Client: Which surface of the target, an HU domain-containing protein from Aequorivita, does this nanobody cover?

Target sequence: MFPFKLTQKKDTLKTQEHFYYATAIKVGSLEEEVLIASLSERSKLHPVDCERLLYHLADLMGETLMEGKTVSLPNLGIFRATISSKGVAAPKDFKKEFIKGLKIAFLPHKRMKAKMKAVQFKEIRR

Starting nanobody: QVKLEESGGGLVQAGRSLRLSCAASEHTGGIFWMGWFRQAPGKERESVAVIRVSSGWTSYADSVKGRFTISRDNAKKTLYLQMNSLKPEDTAVYYCAALRFGPNFGYSWGQGTQVTVSS

Consultant: A mostly helical patch. It holds the acidic Glu32, Glu33 and Glu51, the nonpolar Ile36, Pro47 and Val48, then Arg52, Tyr55 and His56, with His46 in a loop. Numbering runs sequentially along each chain, without an antibody scheme. Every structure and binding effect here is computed, and none is measured.

Client: How does the candidate with W57Y in CDR2 and F101Y in CDR3 fare?

Consultant: Predicted affinity is lower. Binder Phe101 packs against the target's Glu51, Arg52 and Tyr55, but tyrosine keeps only Tyr55, perhaps because its hydroxyl fits poorly. Binder position 57 loses target Pro47, and the binder's Arg52 loses its salt bridge to Glu33.

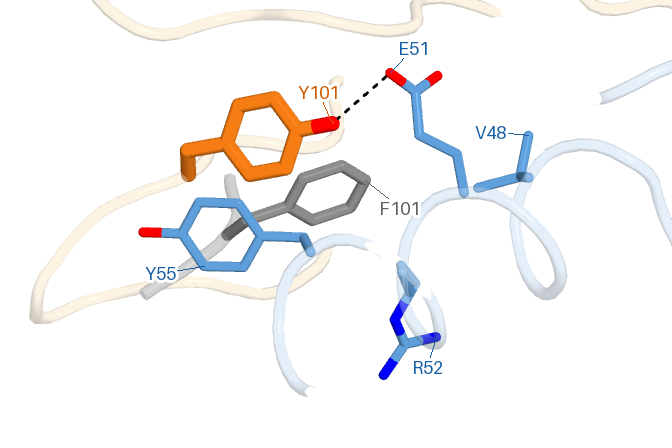
F101Y near target Val48, Glu51, Arg52 and Tyr55, with the old side chain gray, the new one orange and the target blue. Only one of the repeated predictions is pictured each time, with dashes for its possible hydrogen bonds; some don't hold up in repeat predictions, and the text doesn't count them.

Client: What about S55L in CDR2, with L99Y and G102N in CDR3?

Consultant: These also lower predicted affinity, and no reliable pose emerges. Leucine cannot reproduce binder Ser55's hydrogen bond to target Glu33, and tyrosine may be too bulky where Leu99 meets target Val48. The substitutions cannot be judged separately.

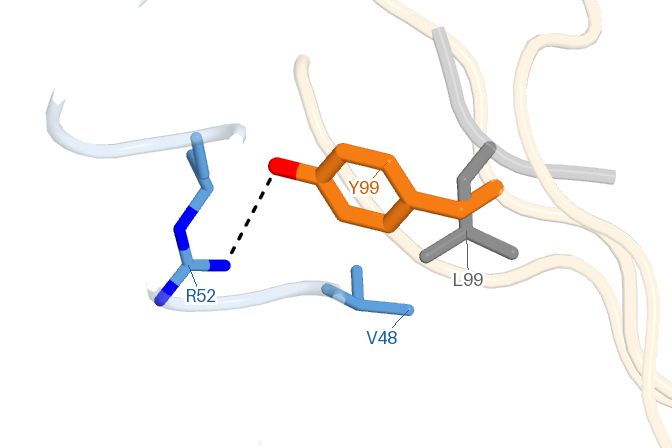
L99Y beside target Val48 and Arg52.

Client: And W33Y in CDR1, with W57M and S59W in CDR2?

Consultant: Predicted affinity is about the same. Binder Tyr33 preserves tryptophan's packing on target Val48 and hydrogen bond to Glu51. Binder positions 33 and 57 both lose target Pro47, but Trp59 now covers it and His46, possibly compensating. The starting design remains the current lead.

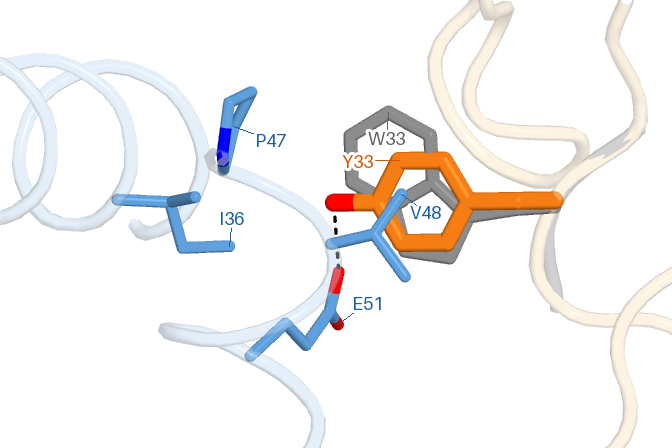
W33Y among target Ile36, Pro47, Val48 and Glu51.

Client: Suppose W33I is paired with F105W in CDR3?

Consultant: Predicted affinity is much lower, with the pose uncertain. Isoleucine has neither the ring that binder Trp33 lays on target Pro47 and Val48 nor a hydrogen-bond donor for Glu51. The larger ring at binder position 105, by target Arg52, could also contribute.

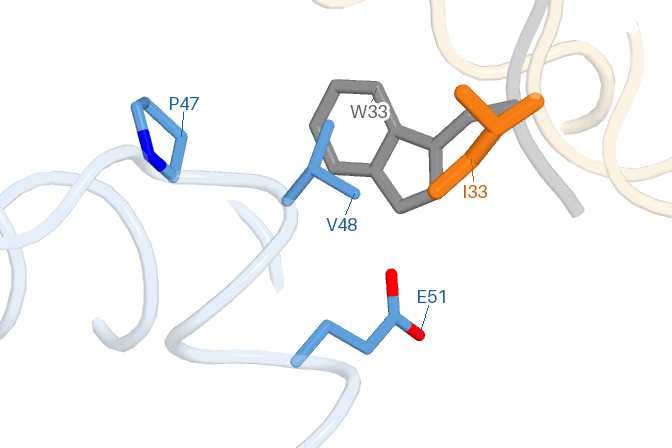
W33I laid onto the earlier pose, by target Pro47, Val48 and Glu51.

Client: What do F32L in CDR1, R52L in CDR2 and G102T do?

Consultant: They leave predicted affinity far lower, and the binder cannot be placed reliably. Its Arg52 forms salt bridges with target Glu32, Glu33 and Glu51, so losing that charge is a likely cause. Binder position 32 also gives up the ring resting on target Tyr55.

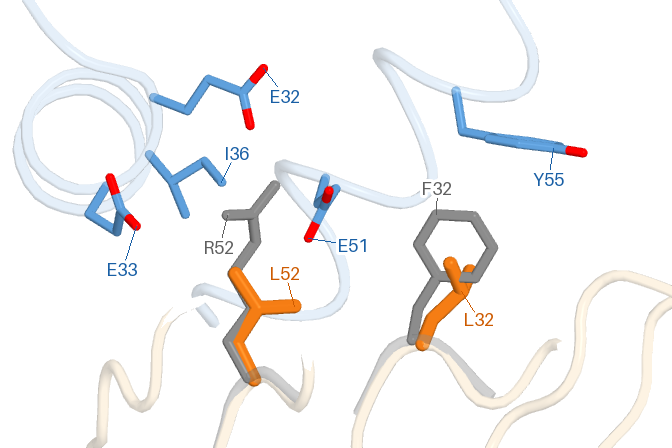
R52L and F32L laid onto the earlier pose, near target Glu32, Glu33, Glu51 and Tyr55.

Client: How about F101Y with G102V?

Consultant: Much lower predicted affinity, and no dependable pose. Both candidates with binder Tyr101 fall behind, which casts suspicion on the hydroxyl. Valine may also constrain the loop where binder Gly102 skims target Tyr55 and His56.

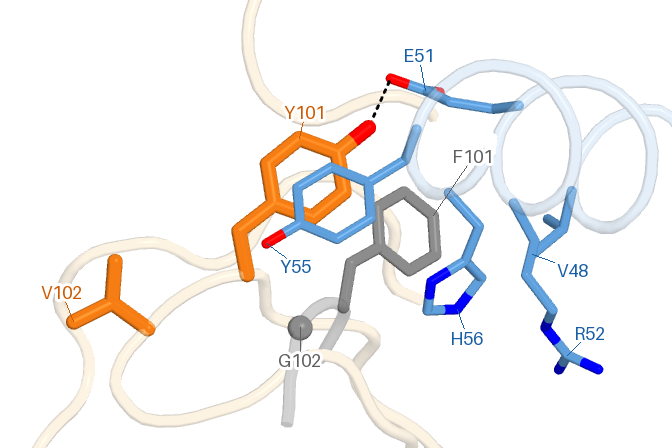
F101Y and G102V near target Glu51, Arg52, Tyr55 and His56.

Client: Take F32I, V50I in CDR2, and F101L.

Consultant: Predicted affinity is far lower again, and the arrangement is unresolved. The binder loses both rings that lie against target Tyr55, while isoleucine may crowd the spot where Val50 meets target His46 and Val48.

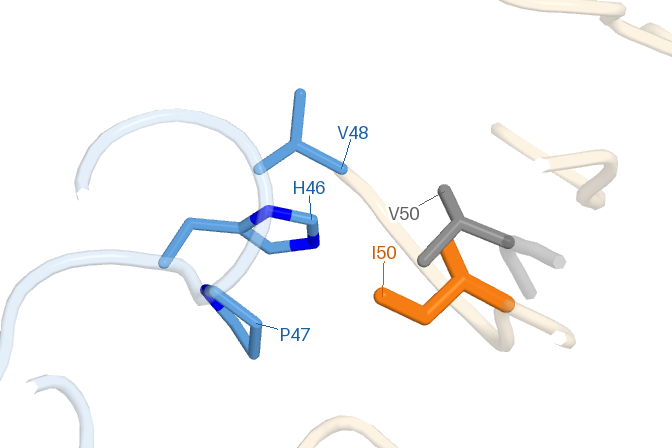
V50I beside target His46, Pro47 and Val48.

Client: What happens with W57L and F105Q?

Consultant: Predicted affinity is higher, making this the current lead. Binder Leu57 keeps target Glu33 and Ala37 and reaches Ile36, a natural partner for an aliphatic side chain. It leaves Pro47, which binder Ser59 picks up. Gln105 has no lasting contact, whereas phenylalanine packed on target Arg52. The binder also loses Ser47's hydrogen bond to His46 and its Arg52 salt bridge to Glu33, so contacts explain the gain only partly.

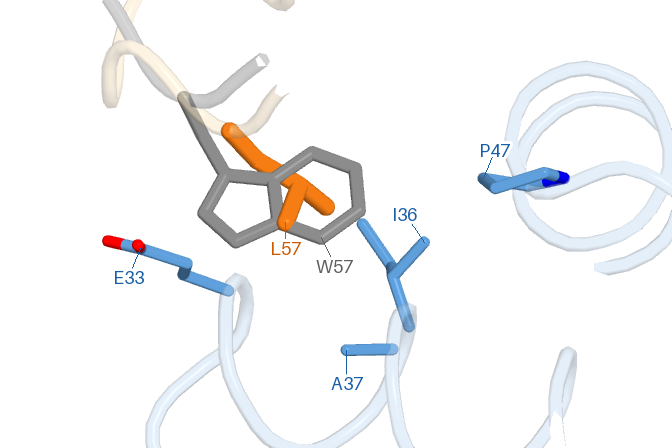
W57L among target Glu33, Ile36, Ala37 and Pro47.

Client: From there, what about F32Y, L99F and F101L?

Consultant: The result is much lower predicted affinity, without a trustworthy pose. Leucine may cover target Glu51, Arg52 and Tyr55 less well than binder Phe101 does, although the enlarged side chains at binder positions 32 and 99 could be responsible too.

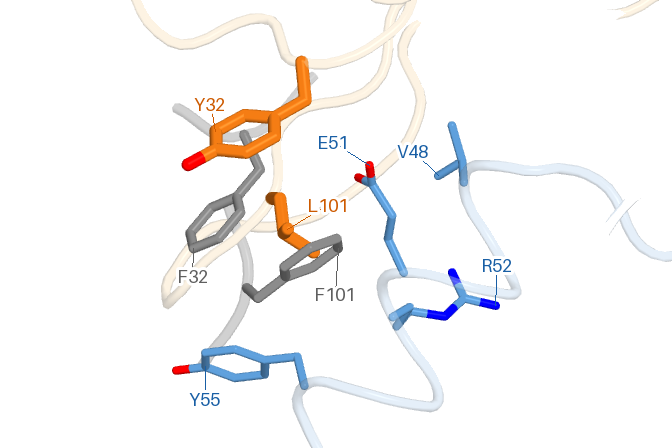
F101L and F32Y near target Val48, Glu51, Arg52 and Tyr55.

Client: And L99I with G102S?

Consultant: This candidate has higher predicted affinity and becomes the current lead. Binder Leu99 only grazes target Val48 in the previous lead, whereas isoleucine packs against it, perhaps because it branches closer to the backbone. Binder Ser102 just brushes target His56, and framework Ser47 regains its hydrogen bond to His46. Either substitution could be helping.

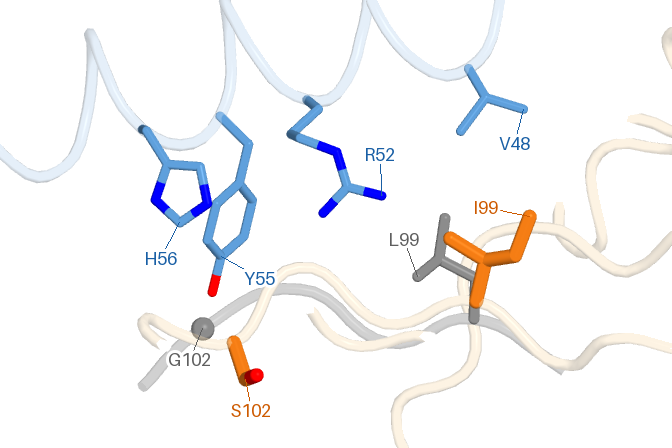
L99I and G102S near target Val48, Arg52, Tyr55 and His56.

Client: How do R52V, L57F and S59F compare?

Consultant: Predicted affinity is far lower, and the model settles on no clear pose. Valine cannot replace binder Arg52's salt bridges to target Glu32 and Glu51. The new rings might also crowd the target around Ile36 and Pro47.

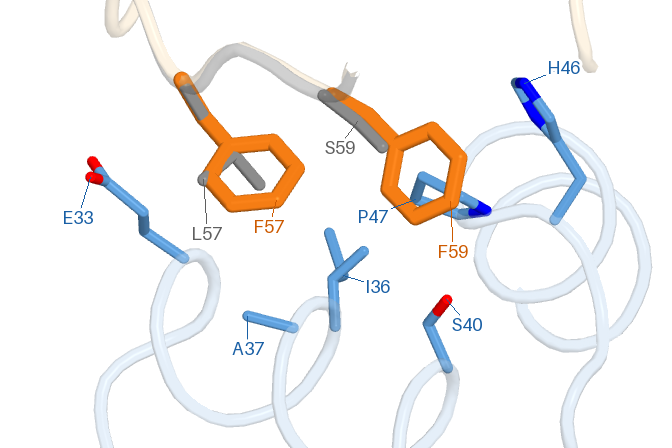
S59F and L57F laid onto the earlier pose, near target Glu33, Ile36, His46 and Pro47.

Client: What of S55F, L57T and S59M?

Consultant: Together they lower predicted affinity. Binder Phe55 adds packing on target Glu32, and Met59 keeps Pro47. However, the shorter Thr57 hardly reaches Glu33, and both it and the binder's Arg52 lose target Ile36. Uncovering that nonpolar residue plausibly outweighs the added contact.

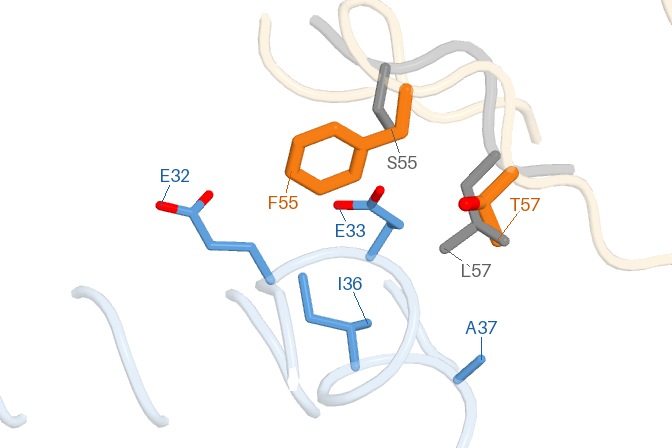
L57T and S55F by target Glu32, Glu33, Ile36 and Ala37.

Client: Consider F32M with Y107K in CDR3.

Consultant: Predicted affinity is essentially unchanged, so the current lead stays. Binder Met32 loses target Tyr55, and Lys107 puts a positive charge near target Arg52, which tyrosine only brushed. Both look unfavorable, but new packing between binder Phe101 and target Val48 may offset them.

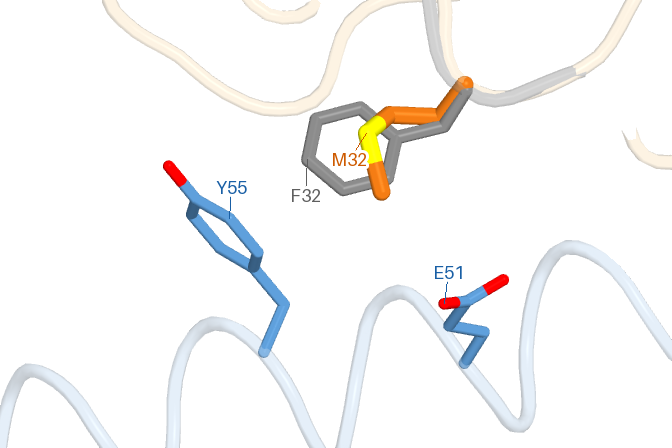
F32M near target Glu51 and Tyr55.

Client: And F32H with S102T?

Consultant: Predicted affinity stays level, and neither is kept. Histidine's ring packs on target Tyr55 as phenylalanine's does, and binder Thr102, like serine, only skims target His56. This suggests that the earlier candidate containing G102T suffers mainly from its other substitutions.

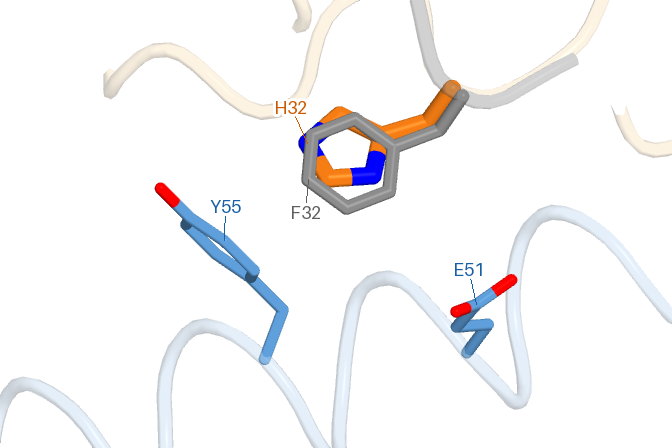
F32H beside target Glu51 and Tyr55.

Client: What comes of W33L and V50T?

Consultant: Far lower predicted affinity, with no convincing pose. Like isoleucine, leucine at binder position 33 lacks a ring and cannot hydrogen-bond to target Glu51. Threonine also brings a polar group to where binder Val50 packs on target His46 and Val48.

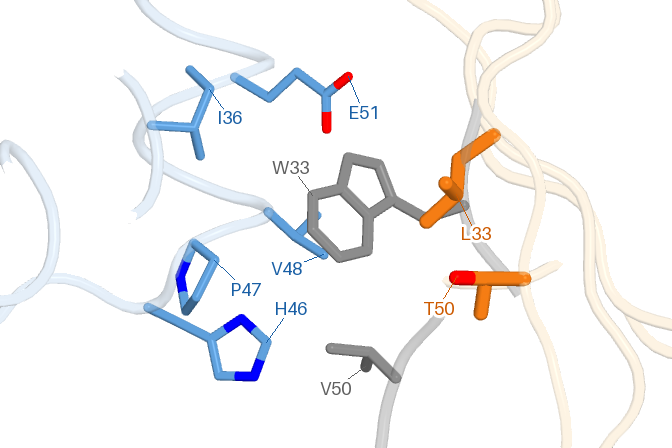
W33L and V50T among target His46, Pro47, Val48 and Glu51.

Client: What about R52K with F101L?

Consultant: Predicted affinity is much lower, even though binder Lys52 keeps the salt bridges to target Glu32 and Glu51. Binder Leu101 loses Glu51 but gains a backbone hydrogen bond to target His56, which Pro103 now contacts too. Meanwhile, binder positions 52 and 57 lose Ile36, and Phe32 loses Tyr55. The packing may depend on arginine's shape, phenylalanine's ring or both.

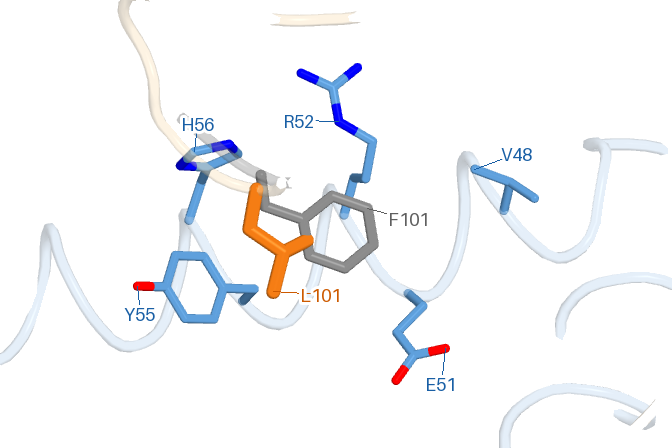
F101L near target Glu51, Arg52, Tyr55 and His56.

Client: And F32H, Q105D and Y107W?

Consultant: Predicted affinity is higher, and all three are carried forward. Binder Gln105 scarcely reaches target Arg52, but aspartate forms a salt bridge with it and a hydrogen bond to His56. The broader Trp107 packs on target Val48, and His32 keeps Tyr55. Binder Ile99 gains target Arg52 and Phe101 gains Val48, while Ser59 loses Pro47. Since F32H appears in a neutral candidate, the CDR3 substitutions probably supply the gain, though neither is isolated.

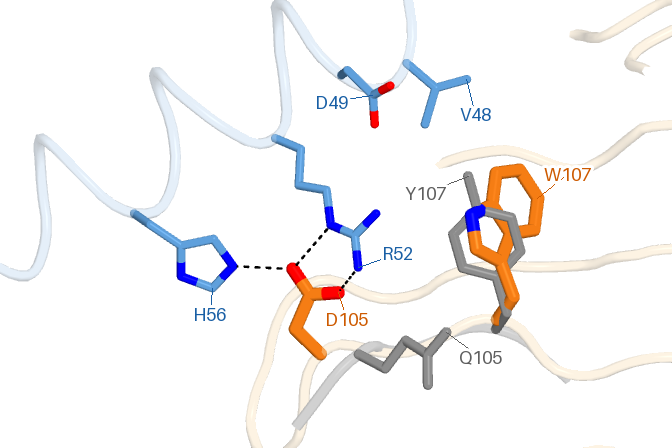
Q105D and Y107W near target Val48, Asp49, Arg52 and His56.

Client: Which design is best overall?

Consultant: That last candidate, carrying F32H, W57L, L99I, G102S, Q105D and Y107W. Its predicted affinity is much higher than the starting design's, and its interface is modelled with confidence.

Final nanobody: QVKLEESGGGLVQAGRSLRLSCAASEHTGGIHWMGWFRQAPGKERESVAVIRVSSGLTSYADSVKGRFTISRDNAKKTLYLQMNSLKPEDTAVYYCAAIRFSPNDGWSWGQGTQVTVSS

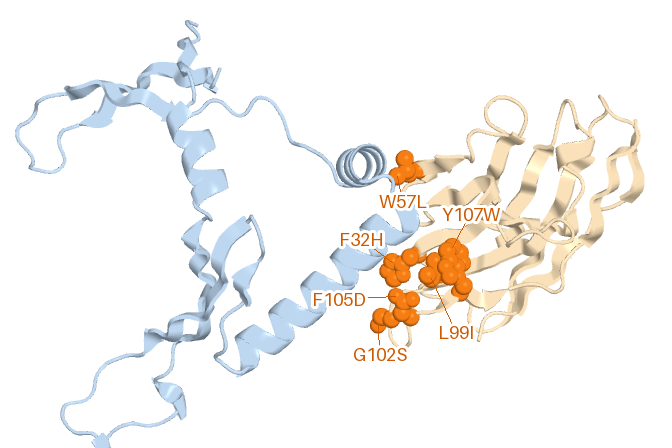
The final complex, with the target pale blue, the binder pale orange and the side chains that differ from the start as orange spheres.

Client: So what does this target want from a binder?

Consultant: The predictions favor complementary charges around a well-covered nonpolar patch. That means arginine at binder position 52, facing target Glu32 and Glu51, and aspartate at 105, facing target Arg52 and His56. Position 33 suits an aromatic residue that can hydrogen-bond to Glu51, and 101 suits phenylalanine, lying across Val48, Glu51, Arg52 and Tyr55. Binder Val50, Ile99 and Trp107 also cover Val48, while Leu57 covers Ile36. Position 32 accepts phenylalanine or histidine against Tyr55, and 102 accepts serine or threonine.

The predictions argue against aliphatic residues at binder position 33, replacing the binder's Arg52 or Phe101, and uncovering target Ile36. Because every candidate combines substitutions, each of these preferences remains an inference.